User: The target is the NAC domain of rice NAC domain-containing protein 23: MPPGFRFQPTDEQLVVDYLQRRTAAQPCVTPDITDIDVYNVDPWQLPAMAMYGSDHDRYFFTMAAREAQARRTTPSGFWKPTGTKKTIFVVAGGHEVPTAVKRRFVFYLGHHQPSGSNNNNKTSWIMHEYRLMNSPRAAVPSSSSVNRLPTDDLTEEMVLCRISNK

The starting design is a 79-residue minibinder: FRVSMLPEKGGSVFPFMLDRPKGQSKAWSKRQIREFIRLVEEDLPPGLVAIITTKPVGRNTQVLVRVRKRKPGEPRVII

Structure prediction before any mutation:
Amino acid sequence: MPPGFRFQPTDEQLVVDYLQRRTAAQPCVTPDITDIDVYNVDPWQLPAMAMYGSDHDRYFFTMAAREAQARRTTPSGFWKPTGTKKTIFVVAGGHEVPTAVKRRFVFYLGHHQPSGSNNNNKTSWIMHEYRLMNSPRAAVPSSSSVNRLPTDDLTEEMVLCRISNK
Amino acid sequence: FRVSMLPEKGGSVFPFMLDRPKGQSKAWSKRQIREFIRLVEEDLPPGLVAIITTKPVGRNTQVLVRVRKRKPGEPRVII
């Protein structure tokens, strides 16, 4: 890779060209975005993007519980949400359509303590989590069955994680 | 630059940014893009085509690489 190049997708590109395609079961893995259970691995153990060097953002797909049931605890710590959710709009049919939600997290060492001093355990690890506002792919696999059970299809969804160390 | 996956419908997309450092000219950016194109062509598997587009963004250059199955008679890289 010549000096000065970095992988720099926009939020819209991450949603349209990566997360939507992956969720729709279109077999396309570009760049080498790895499927990893991000929530069961400490952030310093995550592989660097092989094509772009170790100093850049790292991108992963993970199957995760829907946000209401999501746990973000790792062996050595936990991801704490910061700021507010941001809606990602995609242009379709000549107008912007709300398509995905982006949420920011900071990693903390140790276990979560509601009254503890978490400030000493704050790290420089940042995660942006992208989720589609509709995940219809998980609701389709049992549609050929007479007795469909919708709950299993709605308990997990594909998530795209952008992780960096500032 | 490497493409490790086989082609599929619609191809693959690699969005890059070329950051021009303080003190470097636009000629430096053109040289970096030229070198990048050579590396893409060198590493591109047979049977694929790389379509490379560039767009200025302030001091920087957005470089988008689309990779798909190559049609008969196409060059390996399209600018």

Where do they meet?

Expert: Mainly along the target's N-terminal stretch. Binder Pro15, Met17 and Asp19 form backbone hydrogen bonds with target Gln8, Arg6 and Gly4. A binder helix covers target Met1, Pro2 and Phe5, while binder Gly11 and Val13 reach target Arg21 and Tyr18. These structures are models, and every effect on binding is a prediction drawn from them, not a measurement.

User: What does arginine in place of the binder's Gln62 do?

Expert: Predicted binding is stronger, and this design becomes the current lead. Neither residue makes a consistent target contact from this third-strand position here, so the contacts leave the gain unexplained.

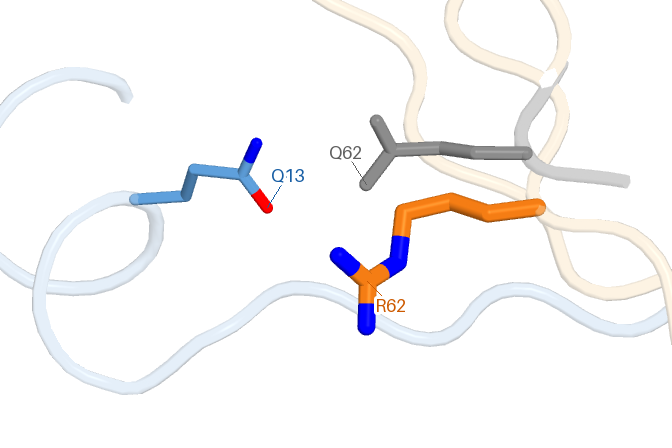
Arginine (orange) in place of Gln62 (gray), with target Gln13 (blue). Each close-up shows one of several predicted models, with close polar atoms joined by dashes; the text counts only contacts that most of the models share.

User: And aspartate in place of Gly11?

Expert: It is predicted to be harmless but no help, so the lead stays. This loop position hydrogen-bonds to target Arg21 through its backbone, which either residue can do.

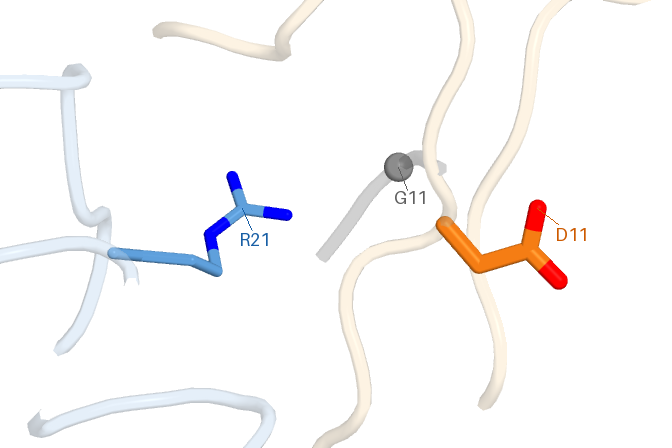
Aspartate in place of Gly11, with target Arg21.

User: What about aspartate in place of Gly11 together with leucine in place of Phe36?

Expert: The pair is expected to enhance affinity, and both join the current lead. Asp11 keeps the backbone bond, and Leu36, in the helix, sits against target Met1, Pro2 and Phe5 as phenylalanine does. Binder Phe16 and Gln32 now also touch target Phe5. Since aspartate alone is neutral, leucine appears to make the difference, at least alongside Asp11. A smaller hydrophobic side chain may let its neighbors settle around the target's ring.

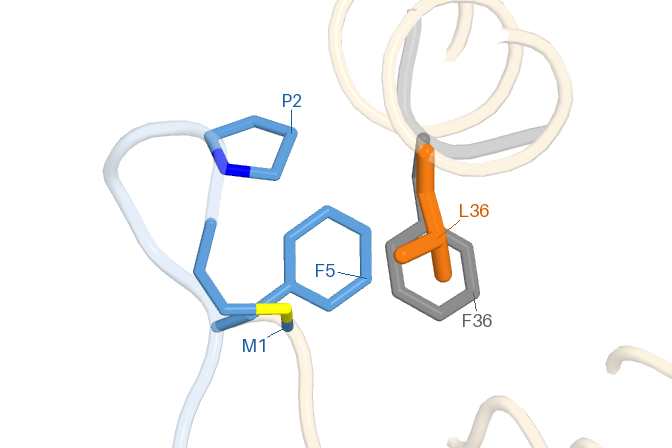
Leucine in place of Phe36, with target Met1, Pro2 and Phe5.

User: How does alanine in place of Ile37 fare?

Expert: Predicted binding is about the same, and the lead keeps isoleucine. Although next to Leu36, this helix position has no lasting target contact with either side chain.

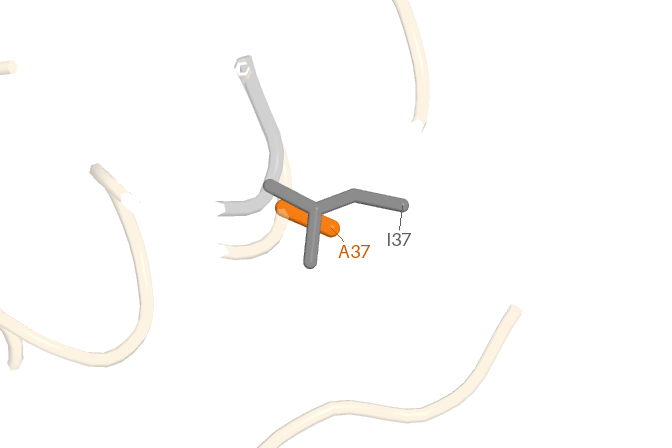
Alanine in place of Ile37, with no target residue near enough to draw.

User: Take methionine in place of Phe1, glycine in place of Asp11 and valine in place of Met17.

Expert: That combination is computed to be unfavorable and is dropped. The binder's new Met1 rests on the target's Met1, but Gly11 only grazes target Arg21, losing the hydrogen bond. Val17 preserves methionine's contacts with target Arg6 and Gln8, while neighboring binder Phe16 loses target Phe5 and Arg6. No single substitution can be blamed.

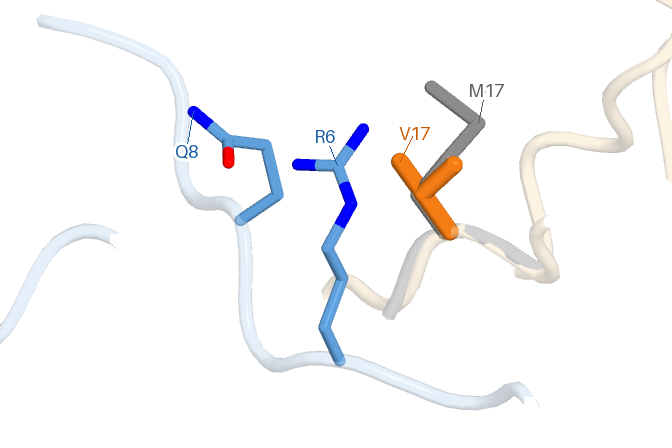
Valine in place of Met17, with target Arg6 and Gln8.

User: What happens with lysine in place of Arg2?

Expert: Predicted binding is probably weaker, so arginine stays. Arg2, in the opening loop, has no regular target partner, and lysine keeps the charge while just brushing target Pro31. The contacts offer no clear cause.

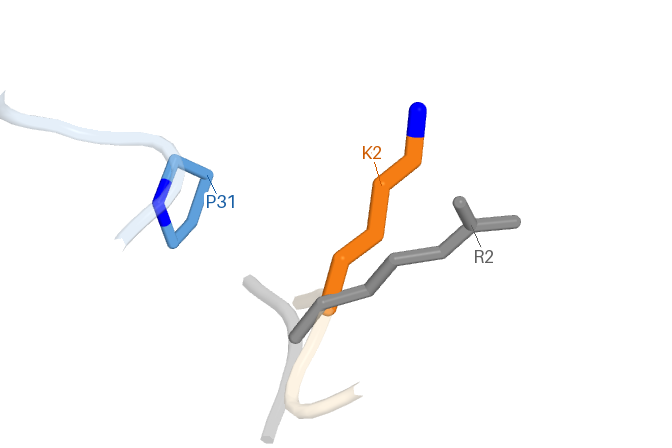
Lysine in place of Arg2, with target Pro31.

User: And arginine in place of Val13?

Expert: This is expected to reduce affinity greatly and is not kept. Val13, in the first strand, lies against target Asp17 and hydrogen-bonds through its backbone to target Tyr18. With arginine, the binder cannot be placed reliably, so its contacts are unknown. Plausibly a long, charged side chain does not fit where compact, strand-favoring valine does, even with an acidic residue nearby.

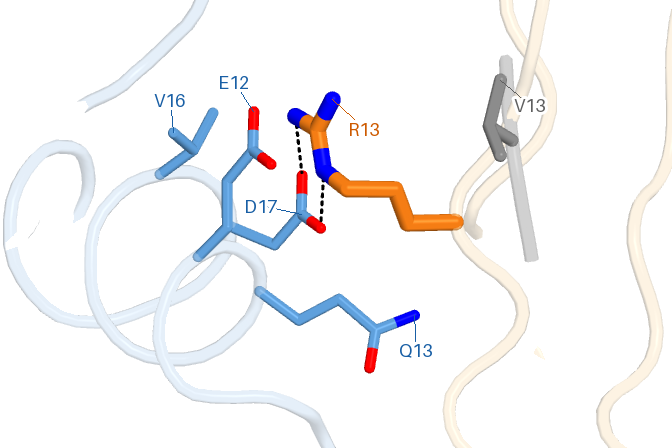
Arginine in place of Val13, with the old binder laid onto the new pose and target Glu12, Gln13, Val16 and Asp17.

User: What about aspartate in place of Gly10?

Expert: It is expected to hurt slightly, and glycine stays. Both residues only skim target Arg21, so the added charge finds no salt bridge. The loop may benefit from glycine's flexibility.

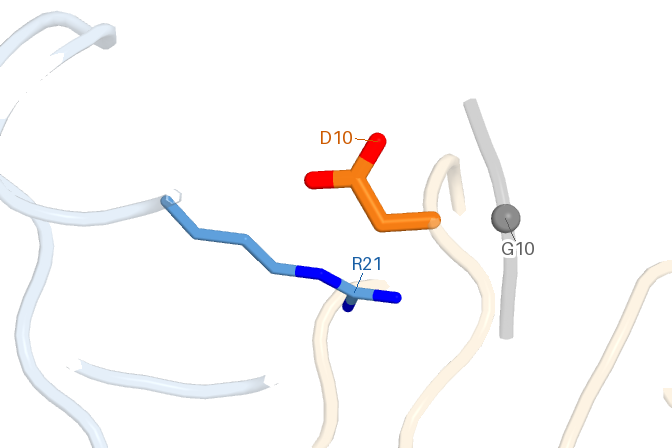
Aspartate in place of Gly10, with the old binder laid onto the new pose and target Arg21.

User: Suppose a design has lysine in place of Arg2, and alanine in place of both Ile37 and Leu48.

Expert: It is computed to be roughly neutral, leaving the lead unchanged. Lys2 lightly touches target Pro31, while position 37 in the helix and position 48 in the second strand make no steady contact before or after. Any cost of lysine is not apparent in this combination.

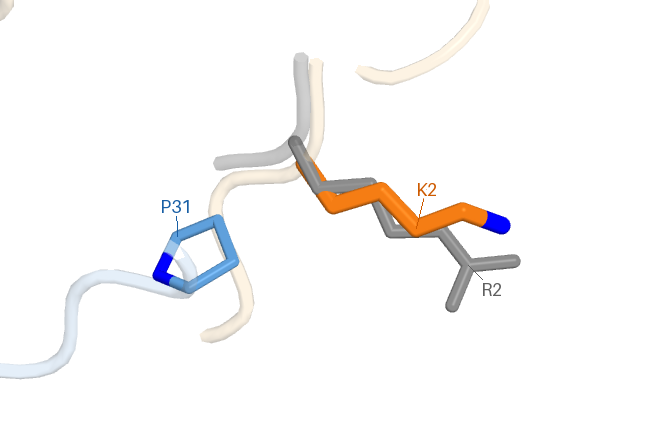
Lysine in place of Arg2, with target Pro31.

User: What does tryptophan in place of Ser4 do?

Expert: It is expected neither to help nor to hurt, and is not adopted. Serine grazes target Val29 from the opening loop, and tryptophan finds no lasting partner. A large ring generally adds little without a surface to rest on.

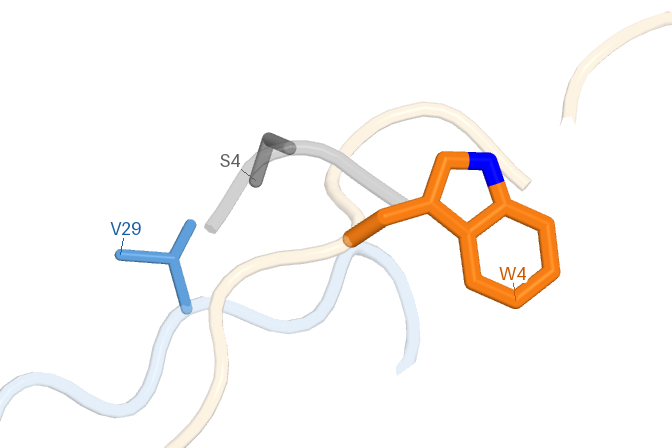
Tryptophan in place of Ser4, with target Val29.

User: How about lysine in place of Arg2, aspartate in place of Ser12 and alanine in place of Leu48?

Expert: Predicted binding hardly changes, so the lead holds. In the first strand, Asp12 turns serine's faint contact with target Arg21 into a salt bridge. Lys2 brushes target Val29, and Ala48 stays off the interface. Binder Phe16 loses its packing against target Arg6 and Phe7, which may offset the new charge pair.

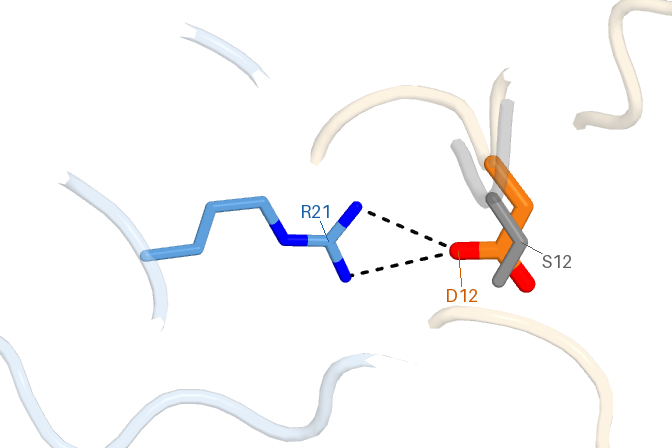
Aspartate in place of Ser12, with target Arg21.

User: And tyrosine in place of Glu8 with asparagine in place of Leu64?

Expert: Together they are predicted to be harmless, without benefit, and neither is kept. Tyr8 loses glutamate's slight loop contact with target Pro27. Asn64, in the third strand, hydrogen-bonds to target Gln13, which leucine scarcely reaches. However, binder Pro15 no longer packs against that glutamine, and binder Phe16 loses target Arg6 and Phe7, suggesting an even trade.

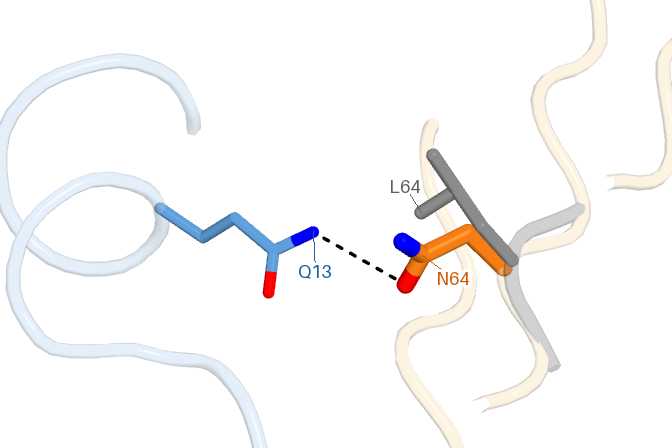
Asparagine in place of Leu64, with target Gln13.

User: What about just aspartate in place of Ser12 and alanine in place of Leu48?

Expert: Expected affinity is about level with the current lead, which stays. Asp12 forms the salt bridge to target Arg21 and leans on target Val29, while Ala48 has no target partner. Binder Phe16 exchanges target Arg6 and Phe7 for Tyr52. A new salt bridge need not bring a net gain.

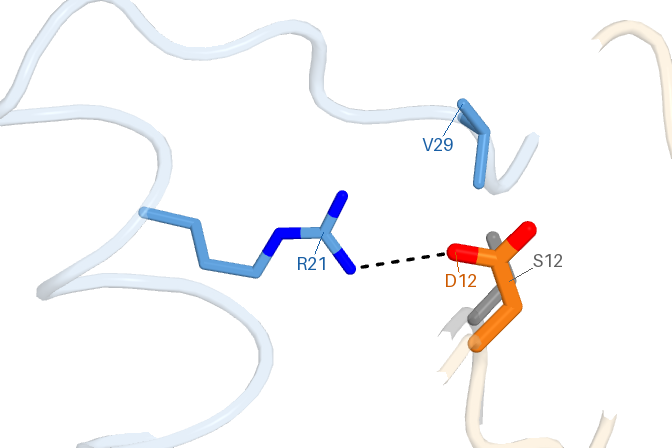
Aspartate in place of Ser12, with target Arg21 and Val29.

User: How does tyrosine in place of Arg62 fare?

Expert: The substitution is computed to be neutral, so arginine remains. In the current lead, Arg62 hydrogen-bonds to target Gln8, including its backbone, whereas tyrosine bonds to target Gln13. One long hydrogen-bonding side chain can apparently stand in for the other.

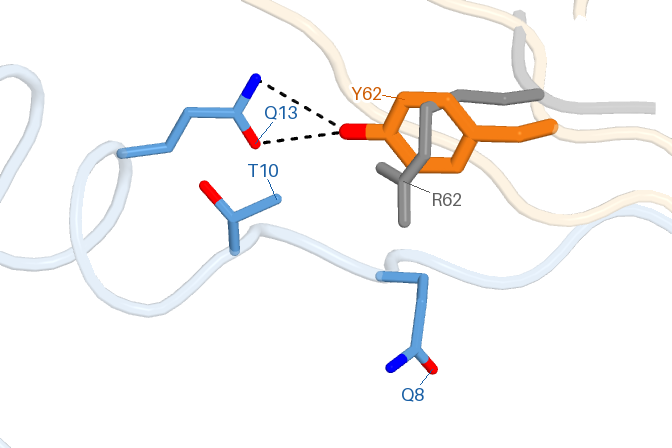
Tyrosine in place of Arg62, with target Gln8, Thr10 and Gln13.

User: And arginine in place of Lys9?

Expert: Predicted binding is essentially unchanged, and lysine stays. It only skims target Arg21 and Gln26, while arginine settles against target Gln26 and Pro27. The charge is the same, and the extra loop packing seems to count for little.

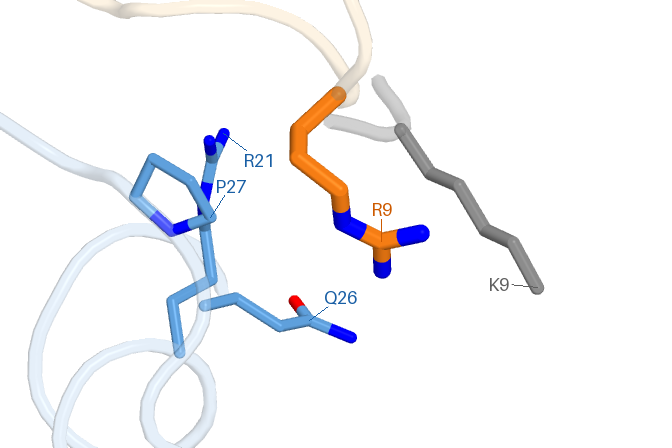
Arginine in place of Lys9, with target Arg21, Gln26 and Pro27.

User: What happens with tyrosine in place of Met17?

Expert: It is predicted to be very harmful, and the lead keeps methionine. Tyrosine retains the backbone bond to target Arg6 and the packing against Arg6 and Gln8, but binder Phe16 loses target Arg6 and Phe7. Neutral designs show that loss too, so it cannot alone explain the drop. Flexible methionine may fit between the target's long side chains better than a bulky, rigid ring.

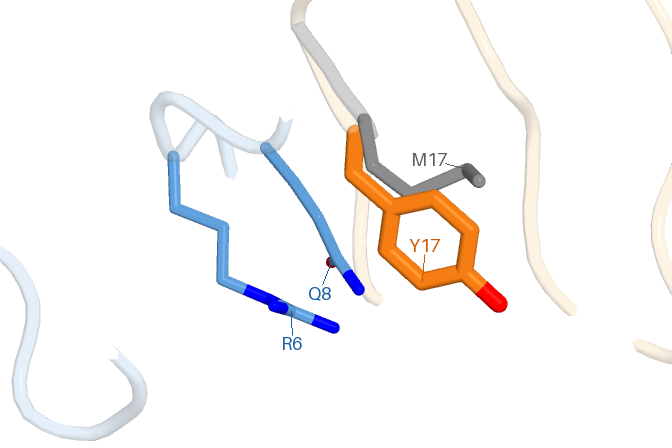
Tyrosine in place of Met17, with target Arg6 and Gln8.

User: What about asparagine in place of Glu8?

Expert: Little effect on affinity is expected, and it is not carried forward. A glancing contact with target Pro27 gives way to equally faint ones with target Arg21 and Cys28, consistent with a peripheral loop position.

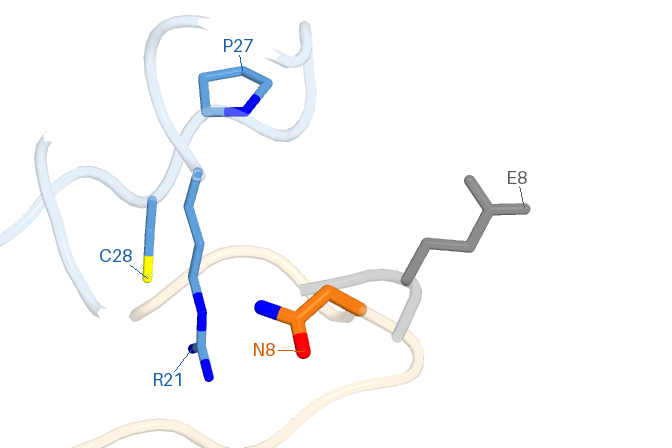
Asparagine in place of Glu8, with target Arg21, Pro27 and Cys28.

User: Take methionine in place of Phe1 and glycine in place of Asp11.

Expert: Predicted binding is weaker, so neither is kept. Like phenylalanine, methionine grazes target Met1, and it also brushes target Pro31 and Met51. Gly11 retains the backbone bond to target Arg21, but binder Phe16 loses target Phe5 and Arg6. The pair is thus expected to hurt even without Val17, though its two effects cannot be separated.

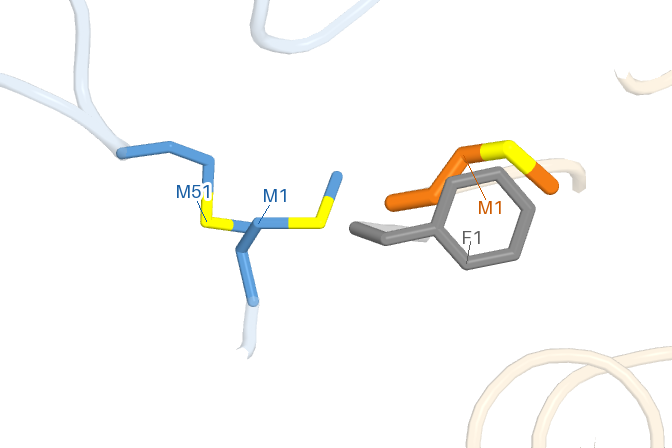
Methionine in place of Phe1, with target Met1 and Met51.

User: And aspartate in place of Ser12, arginine in place of Lys30 and alanine in place of Leu48?

Expert: This design is computed to be slightly favorable and becomes the current lead. Asp12 again pairs with target Arg21, while positions 30 and 48 have no steady target contact before or after. Only Arg30, in the helix, distinguishes it from the neutral design with Asp12 and Ala48. It may tip the balance, but the contacts do not show how.

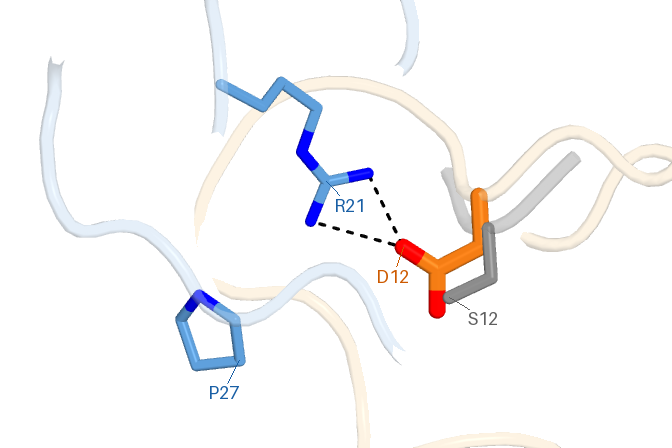
Aspartate in place of Ser12, with target Arg21 and Pro27.

User: Which design is best overall?

Expert: That one, with this sequence: FRVSMLPEKGDDVFPFMLDRPKGQSKAWSRRQIRELIRLVEEDLPPGAVAIITTKPVGRNTRVLVRVRKRKPGEPRVII

It differs from the start by Asp11, Asp12, Arg30, Leu36, Ala48 and Arg62. Its predicted binding is far stronger, and its interface is modeled with confidence.

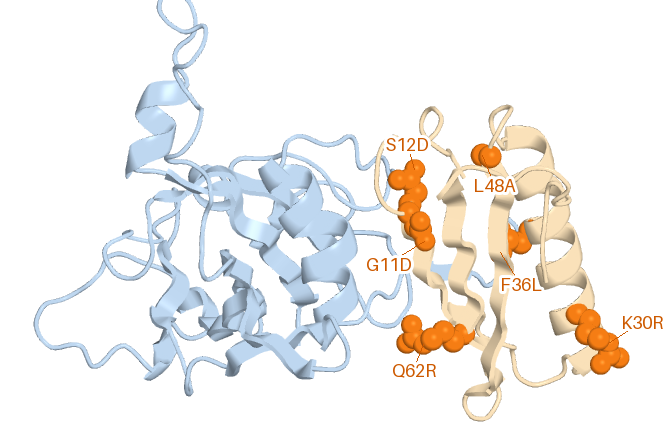
The whole final complex, with the target pale blue, the binder pale orange and side chains that differ from the start as orange spheres.

User: So what does this target want from a binder?

Expert: The predictions favor backbone pairing of binder Pro15, Met17 and Asp19 with target Gln8, Arg6 and Gly4, with Asp19 also forming a salt bridge to that arginine. Around this, hydrophobic binder residues Phe16, Leu18, Leu36, Leu39 and Val63 cover the patch made by target Met1, Pro2, Phe5 and Phe7. Leucine is favored over phenylalanine at binder position 36, at least with Asp11 present.

Elsewhere on the binder, they favor a long hydrogen-bonding side chain at 62, either arginine or tyrosine. Asp12 complements target Arg21, though its salt bridge shows no clear benefit by itself. Positions 4, 8, 9, 37 and 48 tolerate the substitutions tried, while Gly10, Phe1 together with Asp11, and probably Arg2 are better retained. Above all, the predictions favor compact valine at 13 and flexible methionine at 17, and argue against arginine at the former or tyrosine at the latter.